Mutating a minibinder against an ATP-cone domain-containing protein

Target, from a marine sediment metagenome: MSDKKKSKVSVLHKVVRKVFKAKTIDEARNFIRECLESSKINEEDKQTMLDEITQITTLEKIHQYISNAILAYEGDRVI

Starting binder: SFRIFRRLDRKLKRIMRKMMKKFGRRFRRLARMKNRDEKEKEFLKIVDLLAEEMAKQGESDEEFEMIVIFLLVVFALH

Structure prediction before any mutation:
């Protein structure tokens, strides 16, 4: 892994720690927004992510997303 | 079927499918974790694994960053 990629990983580690240590969901959202706004991601994808940050409101909705996505992608279903 | 997955660029969706296929057990474990400190530690391990795997597949730093931000939205905001 290049030195450039290692530096990106180190920066993202700091962002991850800030998000998980945030005291409120709004604080966590702000850290994610700041990371996204400073990124070099194209503007269409950036806007899509910004829209989603404000609309994820419940654990049940997130759990549903992840359970369905994991089941569809992994293909390692028993029974 | 889900809003965030439907709205991602097709290239990023393809990368996410590959990562879900390779690391799906870790993502399922992460989704079930309730202790925020333990969840943070597992998330950081996943970031390291993604960095290595995406570098092997020739994916860009921008795509890697987007995947990590997406996972933060999904796993860290609750």
């Amino acid at each position: 892994m290049s030195d450039k990629k290692k530096s990106k990983v180190s920066v993202l580690h700091k962002v991850v720690r800030k998000v998980f240590k945030a005291k409120t969901i709004d604080e966590a959202r702000n850290f994610i927004r700041e990371c996204l706004e400073s990124s070099k991601i194209n503007e269409e994808d950036k806007q899509t992510m910004l829209d989603e940050i404000t609309q994820i409101t419940t654990l049940e909705k997130i759990h549903q997303y992840i359970s369905n996505a994991i089941l569809a992608y992994e293909g390692d279903r028993v029974i | 079927s889900f809003r965030i997955f439907r709205r991602l660029d097709r290239k990023l969706k393809r990368i996410m499918r590959k990562m879900m296929k390779k690391f799906g057990r870790r993502f399922r474990r992460l989704a079930r974790m309730k202790n925020r400190d333990e969840k943070e530690k597992e998330f950081l391990k996943i970031v390291d694994l993604l960095a290595e795997e995406m570098a092997k597949q020739g994916e860009s730093d921008e795509e890697f960053e987007m995947i990590v931000i997406f996972l933060l939205v999904v796993f860290a905001l609750h």

The site was largely helical. The binder's third helix lay along hydrophobic target residues including Leu12, Val16, Val19 and Ile32. Its second helix faced target His13, Arg17 and Phe20, and its first reached target Met49, Tyr65 and Tyr73. All structures and binding effects here were computed and should not be taken as experimental results.

Design 1. The glycine 24 to histidine variant's predicted engagement with the target remained about level with the starting binder's. Neither residue made a lasting target contact from this first-helix position, and the mutation was not kept.

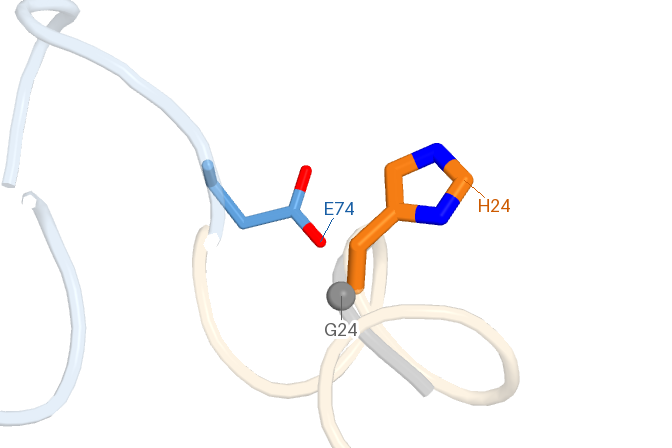
Glycine 24 to histidine near target Glu74, with the old binder overlaid on the new pose, the old residue gray, the new orange and the target's blue. In every panel, a dashed line is a polar contact in that particular model; the description keeps to bonds found in a majority of the models.

Design 2. The binder bearing alanine 76 to isoleucine was predicted to underperform the running best. This third-helix residue traded target Phe20 for Val19, while binder Leu77 lost target Ala28, Arg29 and Ile32. The branched side chain may have crowded its neighbor out, and alanine stayed.

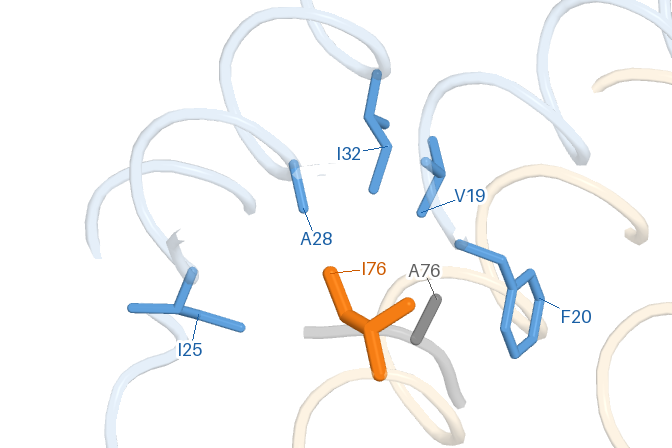
Alanine 76 to isoleucine among target Val19, Phe20, Ile25, Ala28 and Ile32.

Design 3. When aspartate 9 to alanine and alanine 55 to glutamate were put into the binder, predicted affinity rose. Position 9, in the first helix, had no stable contact either way. In the second helix, Ala55 had only grazed target Lys5, whereas Glu55 rested against Met1 and Lys5 and hydrogen-bonded to Ser2, including its backbone. Those bonds plausibly helped, although neither mutation was tested alone. Both were carried forward.

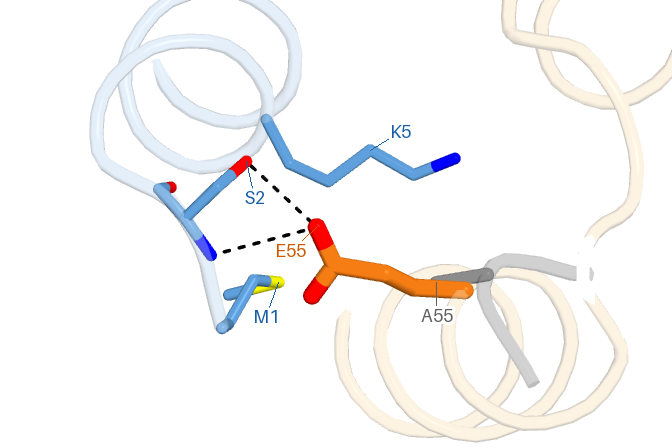
Alanine 55 to glutamate beside target Met1, Ser2 and Lys5.

Design 4. A first-helix mutation, isoleucine 4 to phenylalanine, left modelled binding much as it was. Both side chains lay against target Thr48 and Glu52, so the ring found no new partner. Isoleucine was retained.

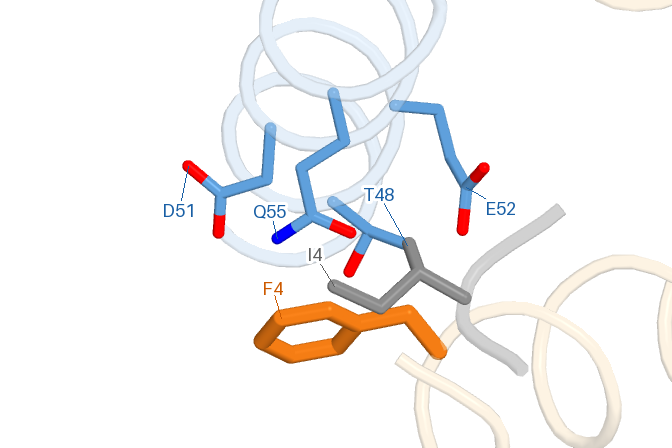
Isoleucine 4 to phenylalanine near target Thr48, Asp51, Glu52 and Gln55.

Design 5. Within the binder, the histidine 78 to glutamine change did not appreciably alter predicted affinity. The terminal histidine had leaned on target Ile62, which glutamine only brushed, suggesting that this contact mattered little. Histidine stayed.

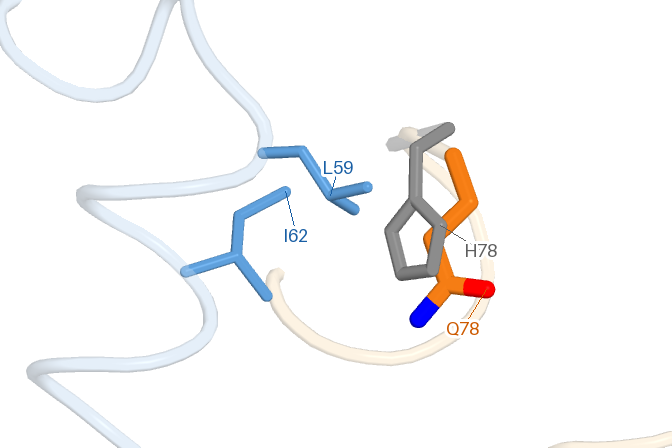
Histidine 78 to glutamine beside target Leu59 and Ile62.

Design 6. With aspartate 48 to histidine and glutamate 55 to aspartate, the variant's predicted engagement faded. In the second helix, His48 preserved a hydrogen bond to target His13 and added packing there and at Val9. The shorter Asp55 kept the bond to target Ser2's backbone and formed a salt bridge with Lys5, but lost Met1 and the other Ser2 bond. Reduced reach was one possible cause, and both mutations were dropped.

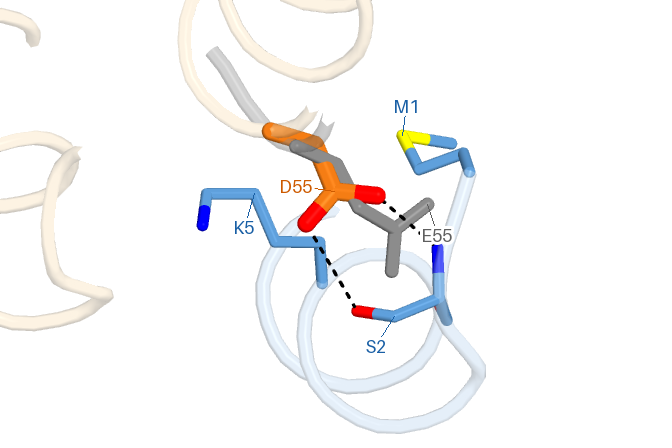
Glutamate 55 to aspartate near target Met1, Ser2 and Lys5.

Design 7. The binder bearing glutamate 55 to aspartate and phenylalanine 64 to glutamate was predicted to underperform the running best. Asp55 scarcely reached target Lys5. In the third helix, Phe64 had covered target Lys5, Lys8, Val9 and Leu12; Glu64 kept Leu12 and paired with Lys5's charge. That salt bridge apparently could not offset the combined losses, and neither mutation was kept.

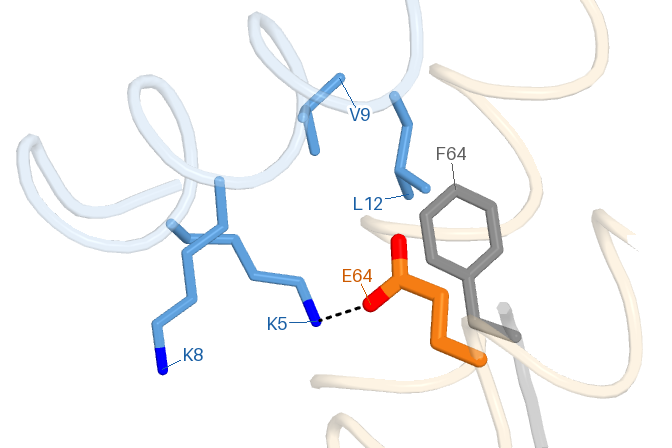
Phenylalanine 64 to glutamate among target Lys5, Lys8, Val9 and Leu12.

Design 8. When alanine 51 to methionine and glutamate 52 to alanine were put into the second helix, predicted affinity fell. Met51 extended its packing from target Lys5 to Met1 and Val9, while position 52 lost a faint touch on Met1. Binder Glu55 lost its hold on target Met1 and Ser2, perhaps displaced by the methionine one turn away. The pair was discarded.

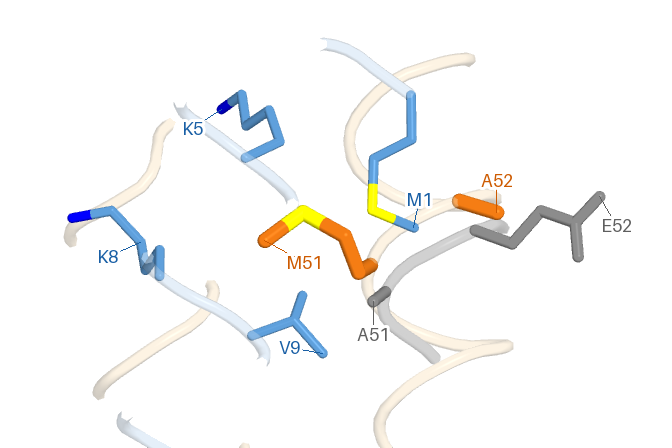
Alanine 51 to methionine and glutamate 52 to alanine near target Met1, Lys5, Lys8 and Val9.

Design 9. A mutation in the opening loop, phenylalanine 2 to leucine, left computed binding about the same. Leucine gave up the contact with target Gln64, which seemed dispensable in this pose. Phenylalanine remained.

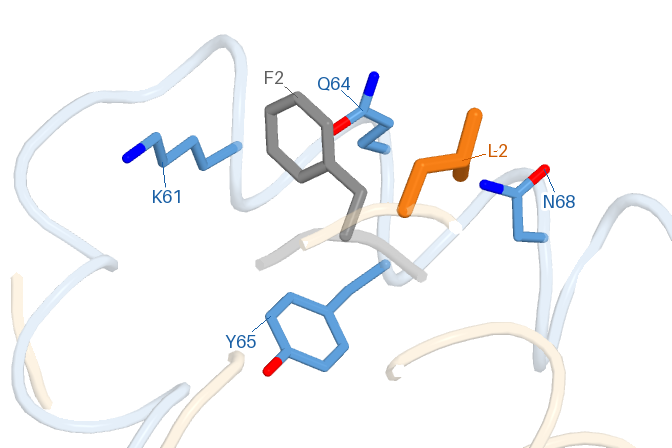
Phenylalanine 2 to leucine near target Lys61, Gln64, Tyr65 and Asn68.

Design 10. Within the binder, the arginine 17 to leucine and leucine 72 to arginine changes sharply decreased predicted affinity. First-helix Arg17 had touched target Tyr73, and third-helix Leu72 had nestled among target Val16, Val19 and Ile32. The variant could not be placed reliably, so its contacts were unknown. Burying a charge at position 72 was a plausible cause, though not isolated. Neither mutation was kept.

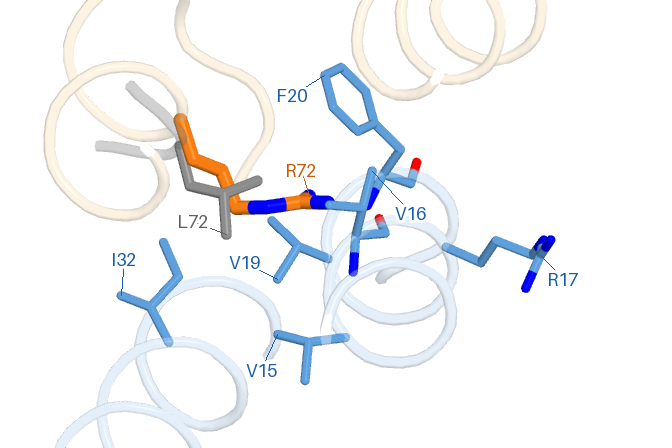
Leucine 72 to arginine, overlaid on the earlier pose, near target Val16, Val19, Phe20 and Ile32.

Design 11. The methionine 20 to glutamate variant's predicted engagement intensified. First-helix Met20 had rested on target Ile70, while Glu20 had no stable partner, so local contacts did not explain the gain. The pose shifted, bringing binder Phe2 against target Glu52, Gln55 and Ile62 as binder Phe5, Leu8 and Lys11 lost contacts. The benefit may have come from this rearrangement. This design became the running best.

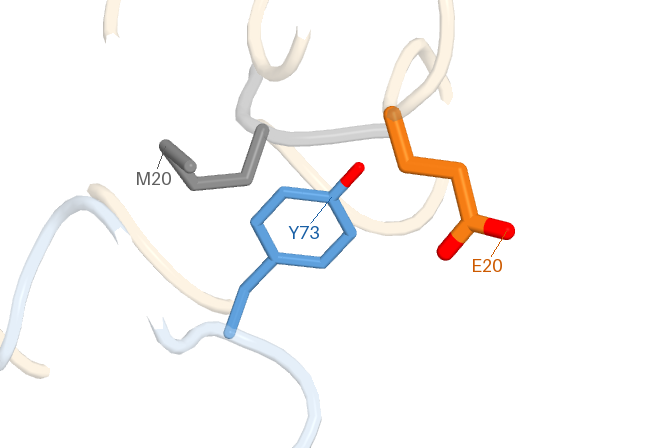
Methionine 20 to glutamate near target Tyr73, with the old binder overlaid on the new pose.

Design 12. The binder bearing lysine 21 to arginine was predicted to underperform the running best. Neither first-helix residue held a target contact, but the pose moved again. Binder Phe2 left target Glu52, Gln55 and Ile62, which may have outweighed new salt bridges from binder Arg7 and Lys11 to target Asp45. Lysine stayed.

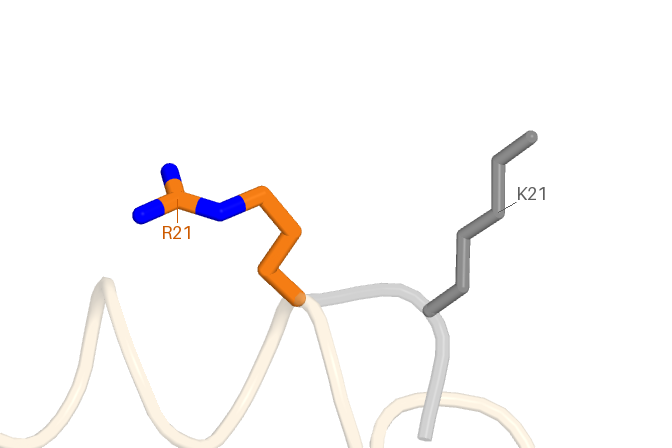
Lysine 21 to arginine, with the old binder overlaid on the new pose and no target residue close enough to draw.

Design 13. When histidine 78 to glutamine was put into the current running best, predicted affinity held. The histidine now lay against target His63, and glutamine again loosened the terminal contact at little apparent cost. It was not adopted.

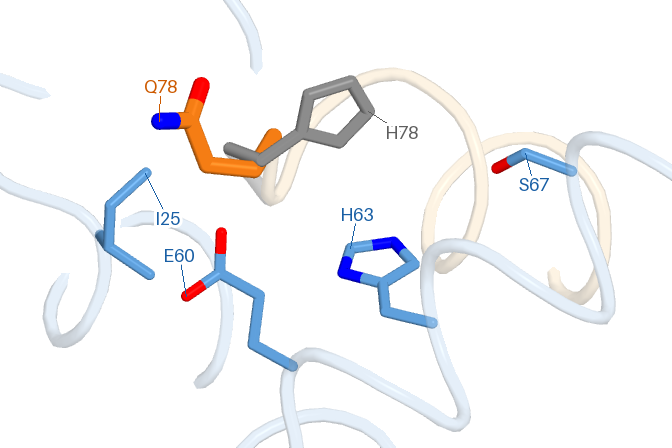
Histidine 78 to glutamine near target Ile25, Glu60, His63 and Ser67.

Design 14. Two third-helix mutations, phenylalanine 64 to tryptophan and leucine 72 to isoleucine, greatly weakened modelled binding. Trp64 kept the same partners, while Ile72 lost target Phe20, and binder Leu77 and His78 lost target Arg29 and His63, respectively. These modest differences did not fully explain the drop; a bulkier ring or altered branching may have fitted poorly. Both were dropped.

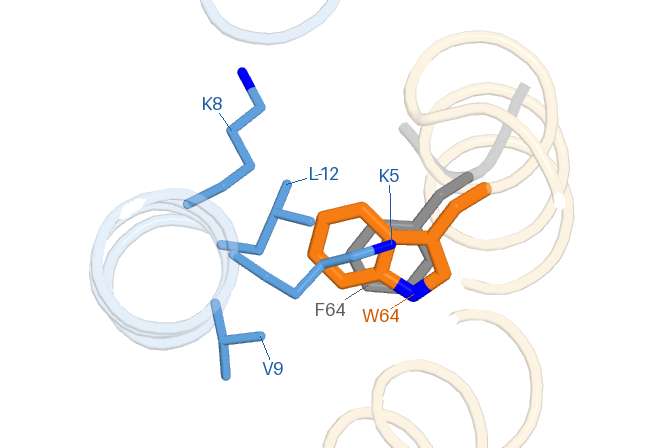
Phenylalanine 64 to tryptophan among target Lys5, Lys8, Val9 and Leu12.

Design 15. Within the binder, the arginine 3 to glutamine and arginine 36 to lysine changes made little difference to predicted affinity. First-helix position 3 bonded to target Glu52 through its own backbone, which glutamine could do too. Second-helix Lys36 preserved the contacts with target Phe20 and added a hydrogen bond to Ala22's backbone. Both arginines stayed.

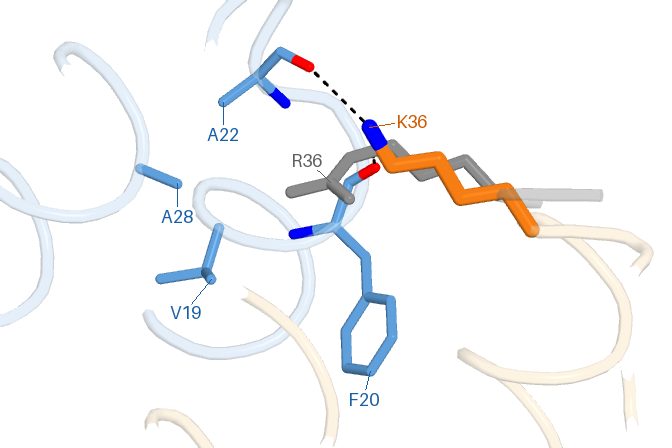
Arginine 36 to lysine near target Val19, Phe20, Ala22 and Ala28.

Design 16. The phenylalanine 70 to methionine variant's predicted engagement faded. The third-helix ring had sat against target Ile66 and Ile70, whereas methionine only skimmed target Met49. The pose shifted and binder Arg3 and Ile4 lost contacts, suggesting that the ring helped seat the binder. Phenylalanine was retained.

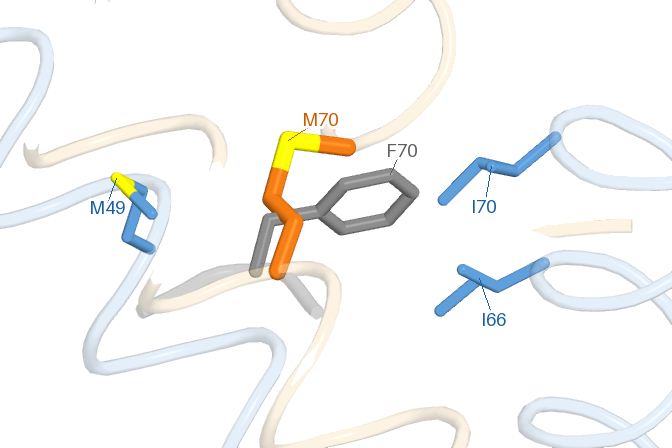
Phenylalanine 70 to methionine among target Met49, Ile66 and Ile70.

Design 17. The binder bearing glutamate 55 to lysine was predicted to fall far short of the running best. The contacts with target Met1, Ser2 and Lys5 vanished. Lysine's side chain could not accept glutamate's hydrogen bonds and was probably repelled by target Lys5. Glutamate stayed.

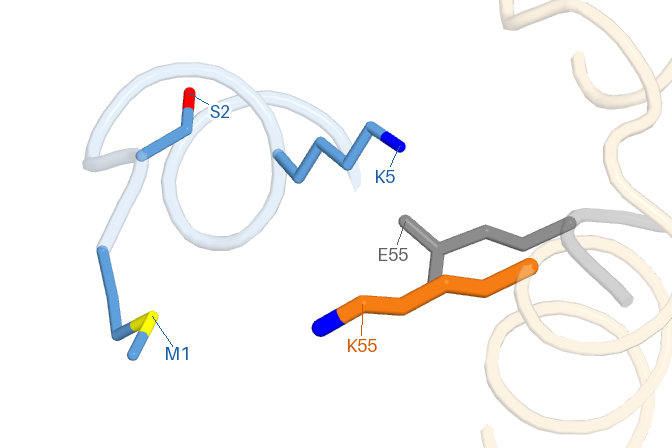
Glutamate 55 to lysine near target Met1, Ser2 and Lys5.

The overall best was design 11, carrying aspartate 9 to alanine, methionine 20 to glutamate and alanine 55 to glutamate. It was predicted to bind far better than the start, with a confidently modelled interface.

Final binder: SFRIFRRLARKLKRIMRKMEKKFGRRFRRLARMKNRDEKEKEFLKIVDLLAEEMEKQGESDEEFEMIVIFLLVVFALH

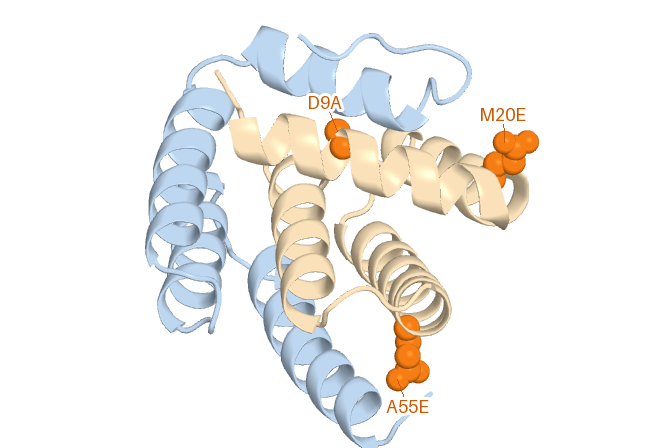
The final complex, with the target pale blue, the binder pale orange and side chains differing from the start as orange spheres.

The predictions favored a closely fitting hydrophobic third helix: binder Phe64 against target Val9 and Leu12, Phe70 against Ile66 and Ile70, Leu72 among Val16, Val19, Phe20 and Ile32, and a small Ala76 beside Leu77. They also favored glutamate at binder position 55, reaching target Ser2 and Lys5, and at position 20, where it seemed to act through the pose. Binder positions 3, 4, 24, 36 and 78 tolerated the mutations tried, as did position 2 in the earlier pose. The predictions disfavored Lys55, Ile76, Met70 and Arg21 in the binder. Less certainly, because those mutations came in pairs, they argued against shortening position 55, enlarging position 51, or changing charge or shape at positions 64 and 72.